# Fitting a minibinder to Methylobacterium YjbR, one swap at a time

A phenylalanine juts from a helix of our target, the YjbR protein of an unclassified Methylobacterium, with acidic side chains nearby. Facing it is a helical minibinder of 68 residues. All structures here are predicted, and every binding outcome is computed from their interfaces rather than measured.

Target sequence: MGVDIARVKALIATLEAVTSAPHFHRTAFRTPRKTFATLDEVGHDINLMFDPDLRDFFCEQVPAAFSPVPGGWGRMGATRCDLAIVDEATLMSALTAAHRLAAPKPRARRGGA

Starting binder: MKTLEELAAELERHGKADPHASRDAQILLEKAFATSGEEQQRHVKVFLVFLGILKTAARKQREARQAQ

Predicted starting complex, target first:
């Protein structure tokens, strides 16, 4: 039960085109387009940059592990995941979903192709 | 303009590529079938995230097999 920090990082490493940088006391993980997750190694949690619909899905499915980030970030969909509680399969699904939302978009301005 | 039935068929086609994403997609598809209007559209939107994950996983598995 739960996912240790080394394993969390290993799961993130399987995702395409991820870079990382410090973000206050957390490590931010980014696609070329934007940040999709911020890891707190000391607090043993990870924030996932969901939209409100994905936030609601994960909070409903695993309410013990997922909760909205307090304040305006949570209202926009940011979701805290308790790494001491979540199982690895659920975490991988959540990371992949946040990463997918943050992925670069196709070139829409090329005349609708 | 895919119907829910067409989306279900896509899930069946790609669902073996990632069992965890497939489970999440199935839950959302069931919610979409059980709802209508804007609520249904929200479930479909989240479903499409997991369907995209499945399609990417299927592509990577095909590419890995061909690279052996």
């Amino acid at each position: 039960m739960g996912v240790d920090i080394a394993r969390v990082k290993a799961l993130i490493a399987t995702l395409e085109a991820v870079t990382s940088a410090p973000h206050f006391h957390r490590t931010a993980f980014r696609t070329p387009r934007k940040t999709f997750a911020t890891l707190d190694e000391v607090g043993h949690d990870i924030n996932l940059m969901f939209d409100p619909d994905l936030r609601d899905f994960f909070c409903e499915q695993v309410p013990a592990a997922f909760s909205p980030v307090p304040g305006g970030w949570g209202r926009m969909g940011a979701t805290r995941c308790d790494l001491a509680i979540v199982d690895e399969a659920t975490l991988m699904s959540a990371l992949t979903a946040a990463h997918r939302l943050a992925a670069p978009k196709p070139r829409a301005r090329r005349g609708g192709a | 303009m895919k119907t829910l039935e067409e989306l279900a068929a896509e899930l069946e086609r790609h669902g073996k590529a990632d069992p965890h994403a497939s489970r999440d997609a199935q839950i959302l598809l069931e919610k979409a079938f059980a709802t209508s209007g804007e609520e249904q559209q929200r479930h479909v939107k989240v479903f499409l995230v997991f369907l995209g994950i499945l399609k990417t996983a299927a592509r990577k598995q095909r590419e890995a097999r061909q690279a052996q």

That phenylalanine is the target's F57. The binder meets it and the surrounding surface with helices 2 and 3. Each trial makes one swap in the best design so far, the current lead.

## L28D

Is it true that L28D would leave binding unaffected? No, predicted binding drops sharply. L28, on binder helix 2, rests against the target's F57, whereas the aspartate variant cannot be placed on the target with confidence. A short, charged side chain is probably a poor cover for an aromatic ring.

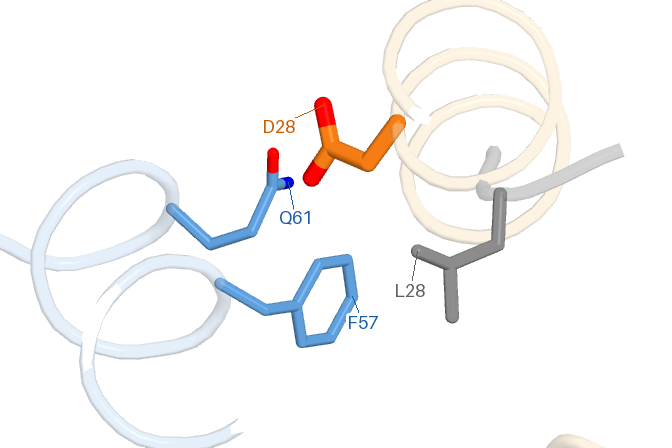
L28D laid onto the earlier design's pose near target F57 and Q61, with the old side chain gray, the new one orange and target residues blue. In every panel, a dashed line is a polar contact in that particular model; a bond that most other predictions lack is treated as absent in the text.

## V46K

Does V46K make a better or a worse binder? A much worse one, by prediction. V46, on binder helix 3, nestles against the target's D53 and L54, and lysine leaves the binding mode uncertain. A positive charge beside D53 sounds attractive, but this spot seems to need something compact and nonpolar.

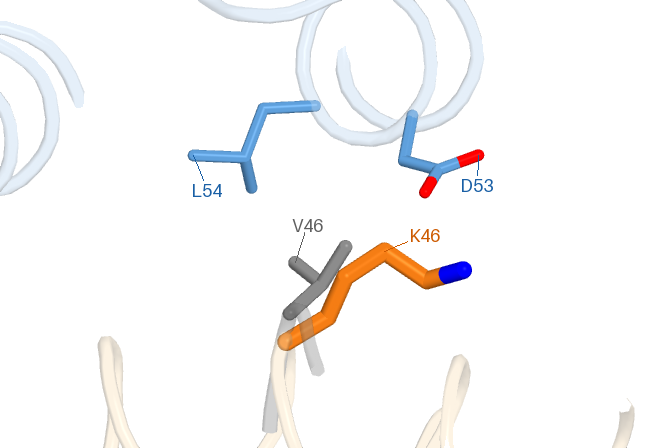
V46K beside target D53 and L54.

## A21V

Does A21V leave binding intact? Yes, and modelled binding improves greatly. A21, on binder helix 2, has no consistent target contact, and valine only grazes the target's S93.

More changes around it. Binder H20 picks up target T90, and binder V46 reaches target F57. Meanwhile, binder D24 loses its hydrogen bond to target S93, binder I27 leaves target F57, and binder F50 leaves target A97. The extra bulk may settle the helices into a better fit. A21V joins the current lead.

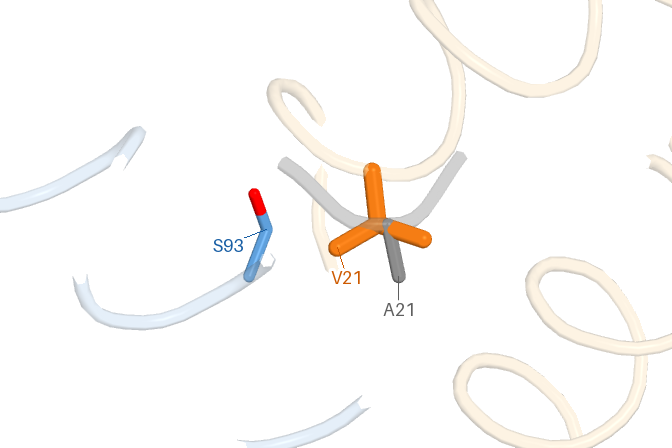
A21V beside target S93.

## V49I

Is V49I a swap I'd regret ordering? Probably, since predicted binding gets worse. Both side chains, on binder helix 3, lie against the target's A97, but with isoleucine the binder's V46 loses target F57. The added carbon may nudge the helix in this particular design.

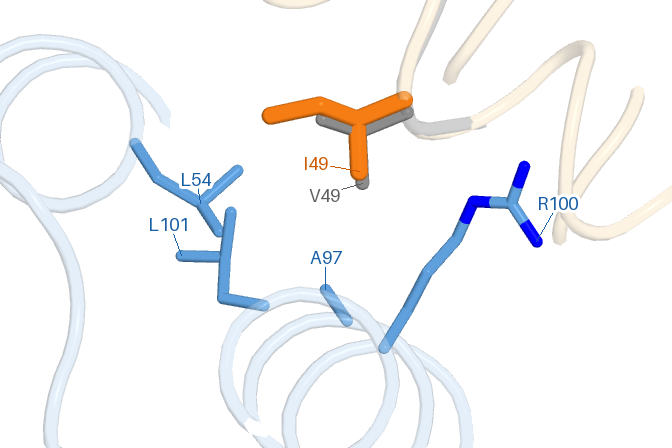
V49I among target L54, A97, R100 and L101.

## V46N

Would binding be unaffected by V46N? No, it is expected to fall. Binder V46 now touches the target's D53, L54 and F57. Asparagine keeps the first two and hydrogen-bonds to their backbone, but loses the ring.

Binder I27 and K31 move against F57 and binder D24 regains target S93, while binder H20 loses target T90. As with lysine, a polar group seems a poor trade for valine's greasy surface, even when it finds hydrogen bonds.

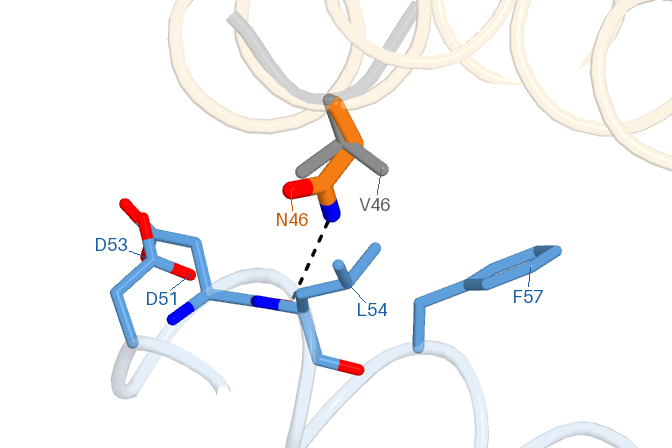
V46N among target D51, D53, L54 and F57.

## E10L

Is the binder better or worse with E10L? Worse, in the prediction. Neither residue at this position on binder helix 1 makes a lasting target contact, and the only interface change is that binder D24 again hydrogen-bonds to target S93. The contacts do not explain the drop.

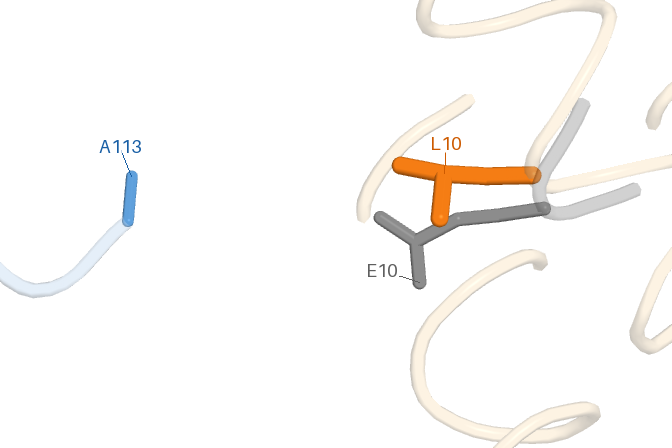
E10L with target A113.

## I27L

Does binding survive I27L intact? No, computed binding suffers. I27, on binder helix 2, leans on the target's Q61, while leucine merely brushes Q61 and F57. The two side chains are isomers, so shape is the likely issue: isoleucine branches closer to the backbone and may fill this space more snugly.

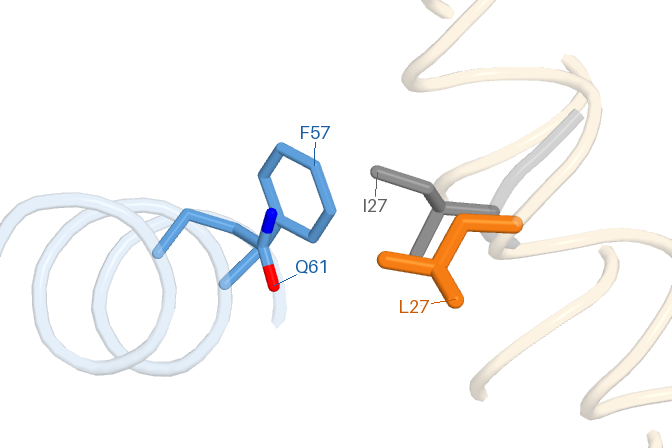
I27L beside target F57 and Q61.

## H20Y

Would I regret ordering H20Y? Very likely, as predicted binding is far worse. H20, on binder helix 2, touches the target's A89 and T90, and tyrosine keeps only A89. Binder V49 also loses target A97.

The three contacts that vanished with A21V all return: binder D24, I27 and F50 meet target S93, F57 and A97, respectively. The larger ring may push the binder back toward its starting fit.

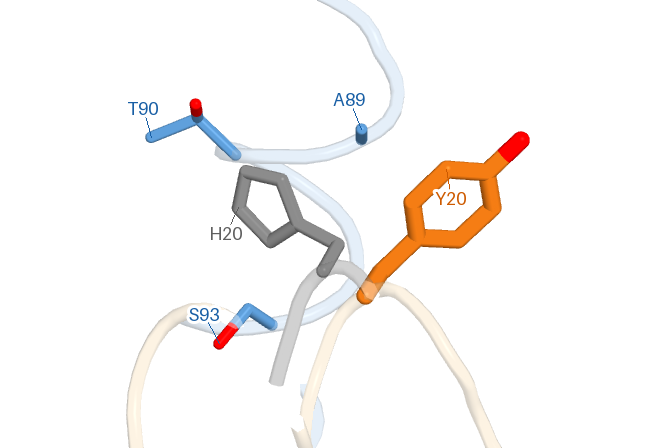
H20Y near target A89, T90 and S93.

## L28I

Is it true that L28I makes no difference to binding? No, modelled binding declines. Like leucine, isoleucine sits against the target's F57. On the neighboring helix, however, binder K45 loses its salt bridge to target D51, while binder V49 gains target L54. Moving the branch point may shift the interface, suggesting that shape matters here as well as greasiness.

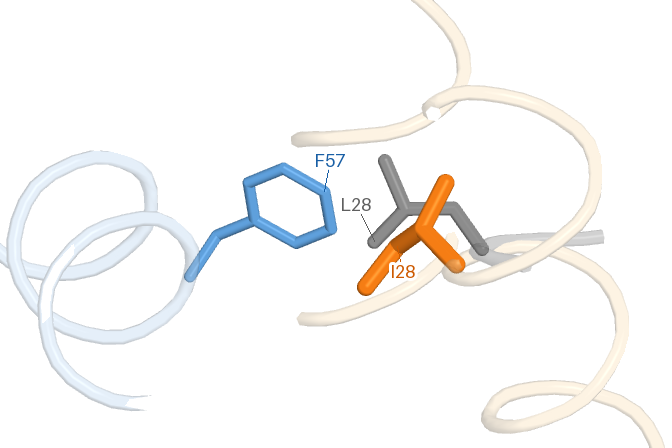
L28I beside target F57.

## I27N

Does I27N turn this into a better or a worse binder? A far worse one, by prediction. Binder I27 lies firmly against the target's Q61, which asparagine hardly reaches. Two amides could in principle hydrogen-bond, but no such bond appears. Giving up both isoleucine's shape and its nonpolar surface plausibly costs more than the change to leucine did.

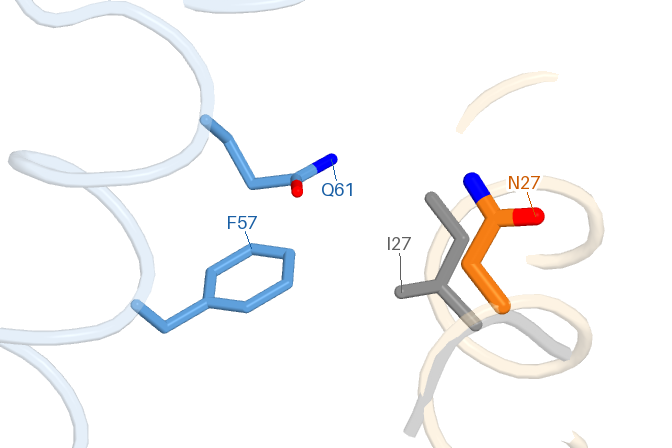
I27N beside target F57 and Q61.

## D24L

Does D24L leave binding intact? Yes, and predicted binding improves. D24, on binder helix 2, touches the target's F57, and its hydrogen bond to target S93 is already absent in the current lead. Leucine keeps the ring contact.

The partner is the same, but the chemistry differs. Pressing a carboxylate against a ring strips away water with little in return, whereas leucine probably benefits from being buried. The current lead now carries A21V and D24L.

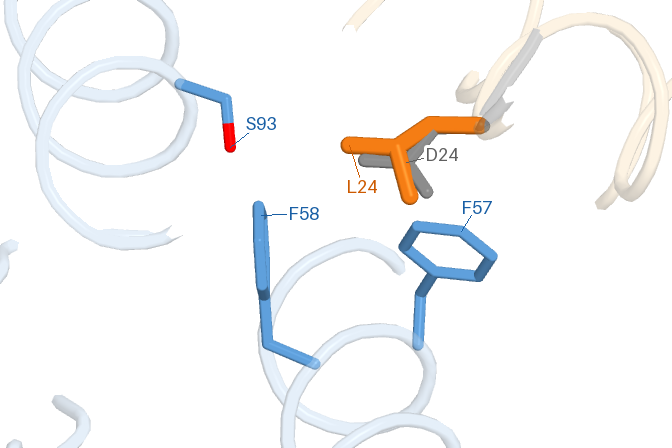
D24L near target F57, F58 and S93.

## I27M

Is I27M an order I'd regret? Probably, because computed binding weakens. Methionine keeps isoleucine's contact with the target's Q61, though binder K45 no longer lies as closely against target D53. With leucine and asparagine also falling short, a reasonable inference is that this position prefers isoleucine's stiff, branched shape.

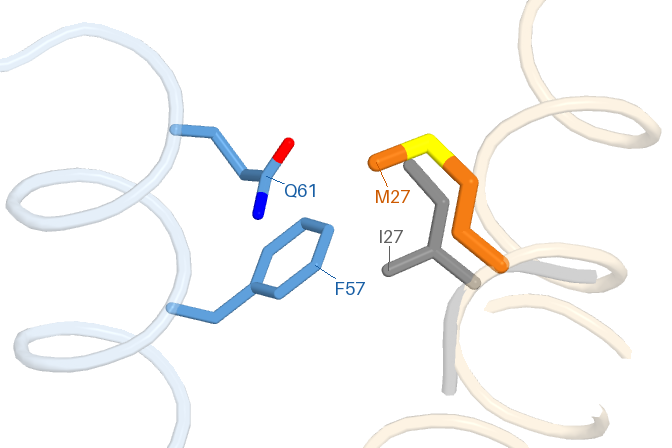
I27M beside target F57 and Q61.

## G52I

Would G52I leave binding as it is? No, it is predicted to drop. G52, on binder helix 3, only skims the target's R100, and isoleucine makes a fuller contact with it. More contact need not help: the bulk may crowd the arginine or limit its access to water.

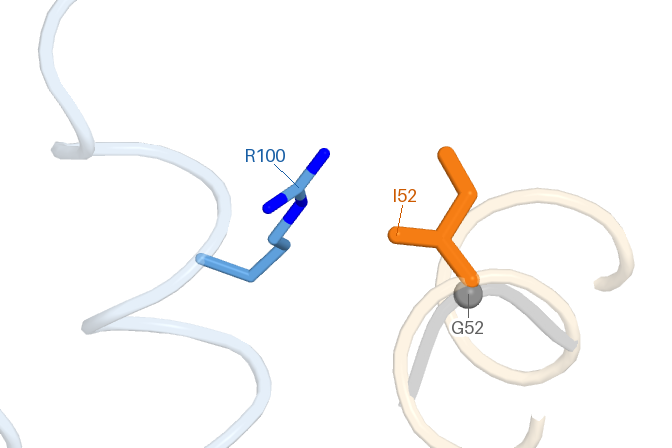
G52I beside target R100.

## K55E

Does K55E make the binder better or worse? Neither, as modelled binding stays comparable. Lysine and glutamate at this position on binder helix 3 both lack a steady partner on the target, which probably explains why reversing the charge matters so little. The current lead keeps K55.

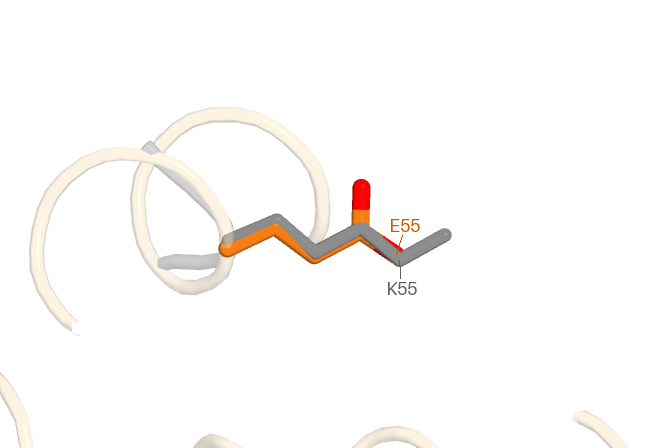
K55E, with no target residue close enough to draw.

## R42H

Does R42H preserve binding? No, it impairs predicted binding. R42, on binder helix 3, lies along the target's D53. Histidine keeps that contact and adds a hydrogen bond to it. Histidine is mostly neutral at physiological pH, though, so the new bond may not repay the loss of a positive charge near the target's acidic residues.

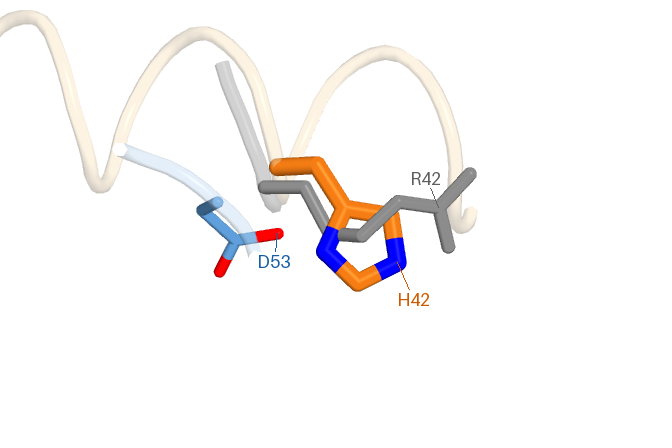
R42H beside target D53.

## I53E

Might I regret ordering I53E? Probably, since binding is expected to worsen. I53, on binder helix 3, covers the target's T96 and A97. Glutamate keeps T96 and trades the nonpolar contact with A97 for a hydrogen bond to its backbone. No salt bridge forms with nearby target R100, so the charge likely sits poorly on this patch.

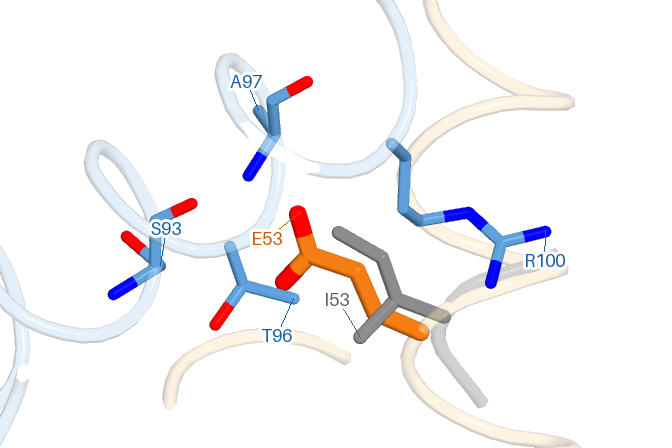
I53E near target S93, T96, A97 and R100.

## V49I in the presence of L24

Is it true that V49I would leave binding unaffected, now that the binder has L24? Yes, predicted binding is essentially unchanged. Isoleucine keeps valine's contact with the target's A97 and extends to target L101, and this time binder V46 holds on to target F57. The swap's earlier cost may depend on its surroundings, but it brings no gain in either design. V49 stays.

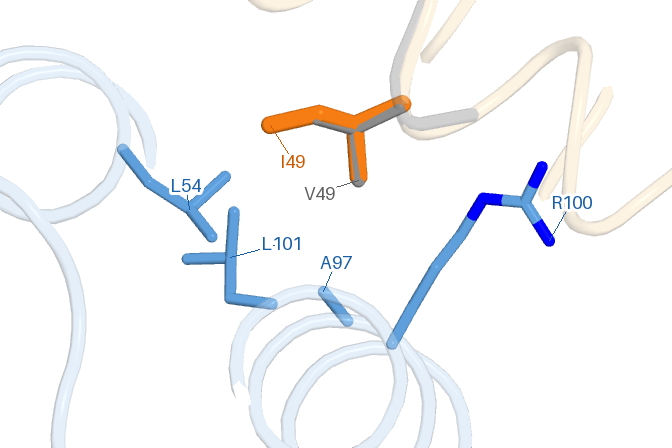
V49I among target L54, A97, R100 and L101.

## The resulting design

The best design carries A21V and D24L. Its predicted binding is far better than that of the starting binder, and its interface is modelled with confidence.

Final binder: MKTLEELAAELERHGKADPHVSRLAQILLEKAFATSGEEQQRHVKVFLVFLGILKTAARKQREARQAQ

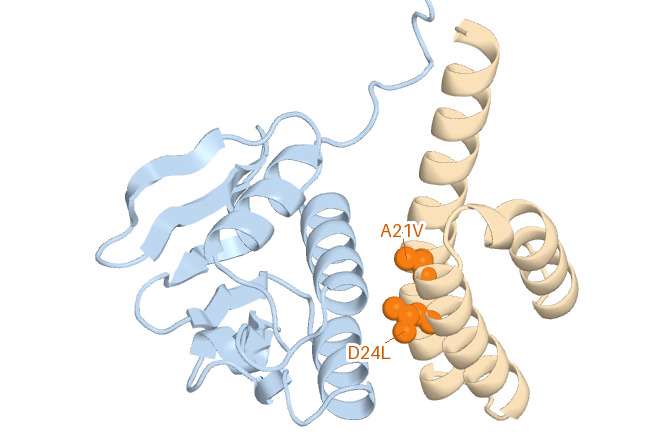
The whole final complex, with the target pale blue, the binder pale orange and the side chains that differ from the start as orange spheres.

## What this target wants

The predictions favor a nonpolar collar around the target's F57, made of binder L24, L28, V46 and F50. Leucine beats aspartate at both 24 and 28, and valine beats lysine and asparagine at 46. F50, which also touches target L54 and F58, is never varied.

Around that center, they favor specific shapes. On the binder, that means valine at 21, histidine over tyrosine at 20 against target A89 and T90, and isoleucine at 27 against target Q61. Binder V49 and I53 supply nonpolar cover for target A97, while glycine at binder position 52 leaves room for target R100.

At the rim, the models pair positive binder residues with target acids: R42 lies by D53, K45 bridges to D51 and D53, K31 to E60, and K60 to E16. Of these, only R42 is tested.

The predictions argue against charged or polar groups on the nonpolar patches, extra bulk at binder positions 20 and 52, and exchanging leucine and isoleucine at 27 or 28. They also warn against trusting a new hydrogen bond by itself, since V46N, R42H and I53E each gain hydrogen bonding and still lose predicted binding.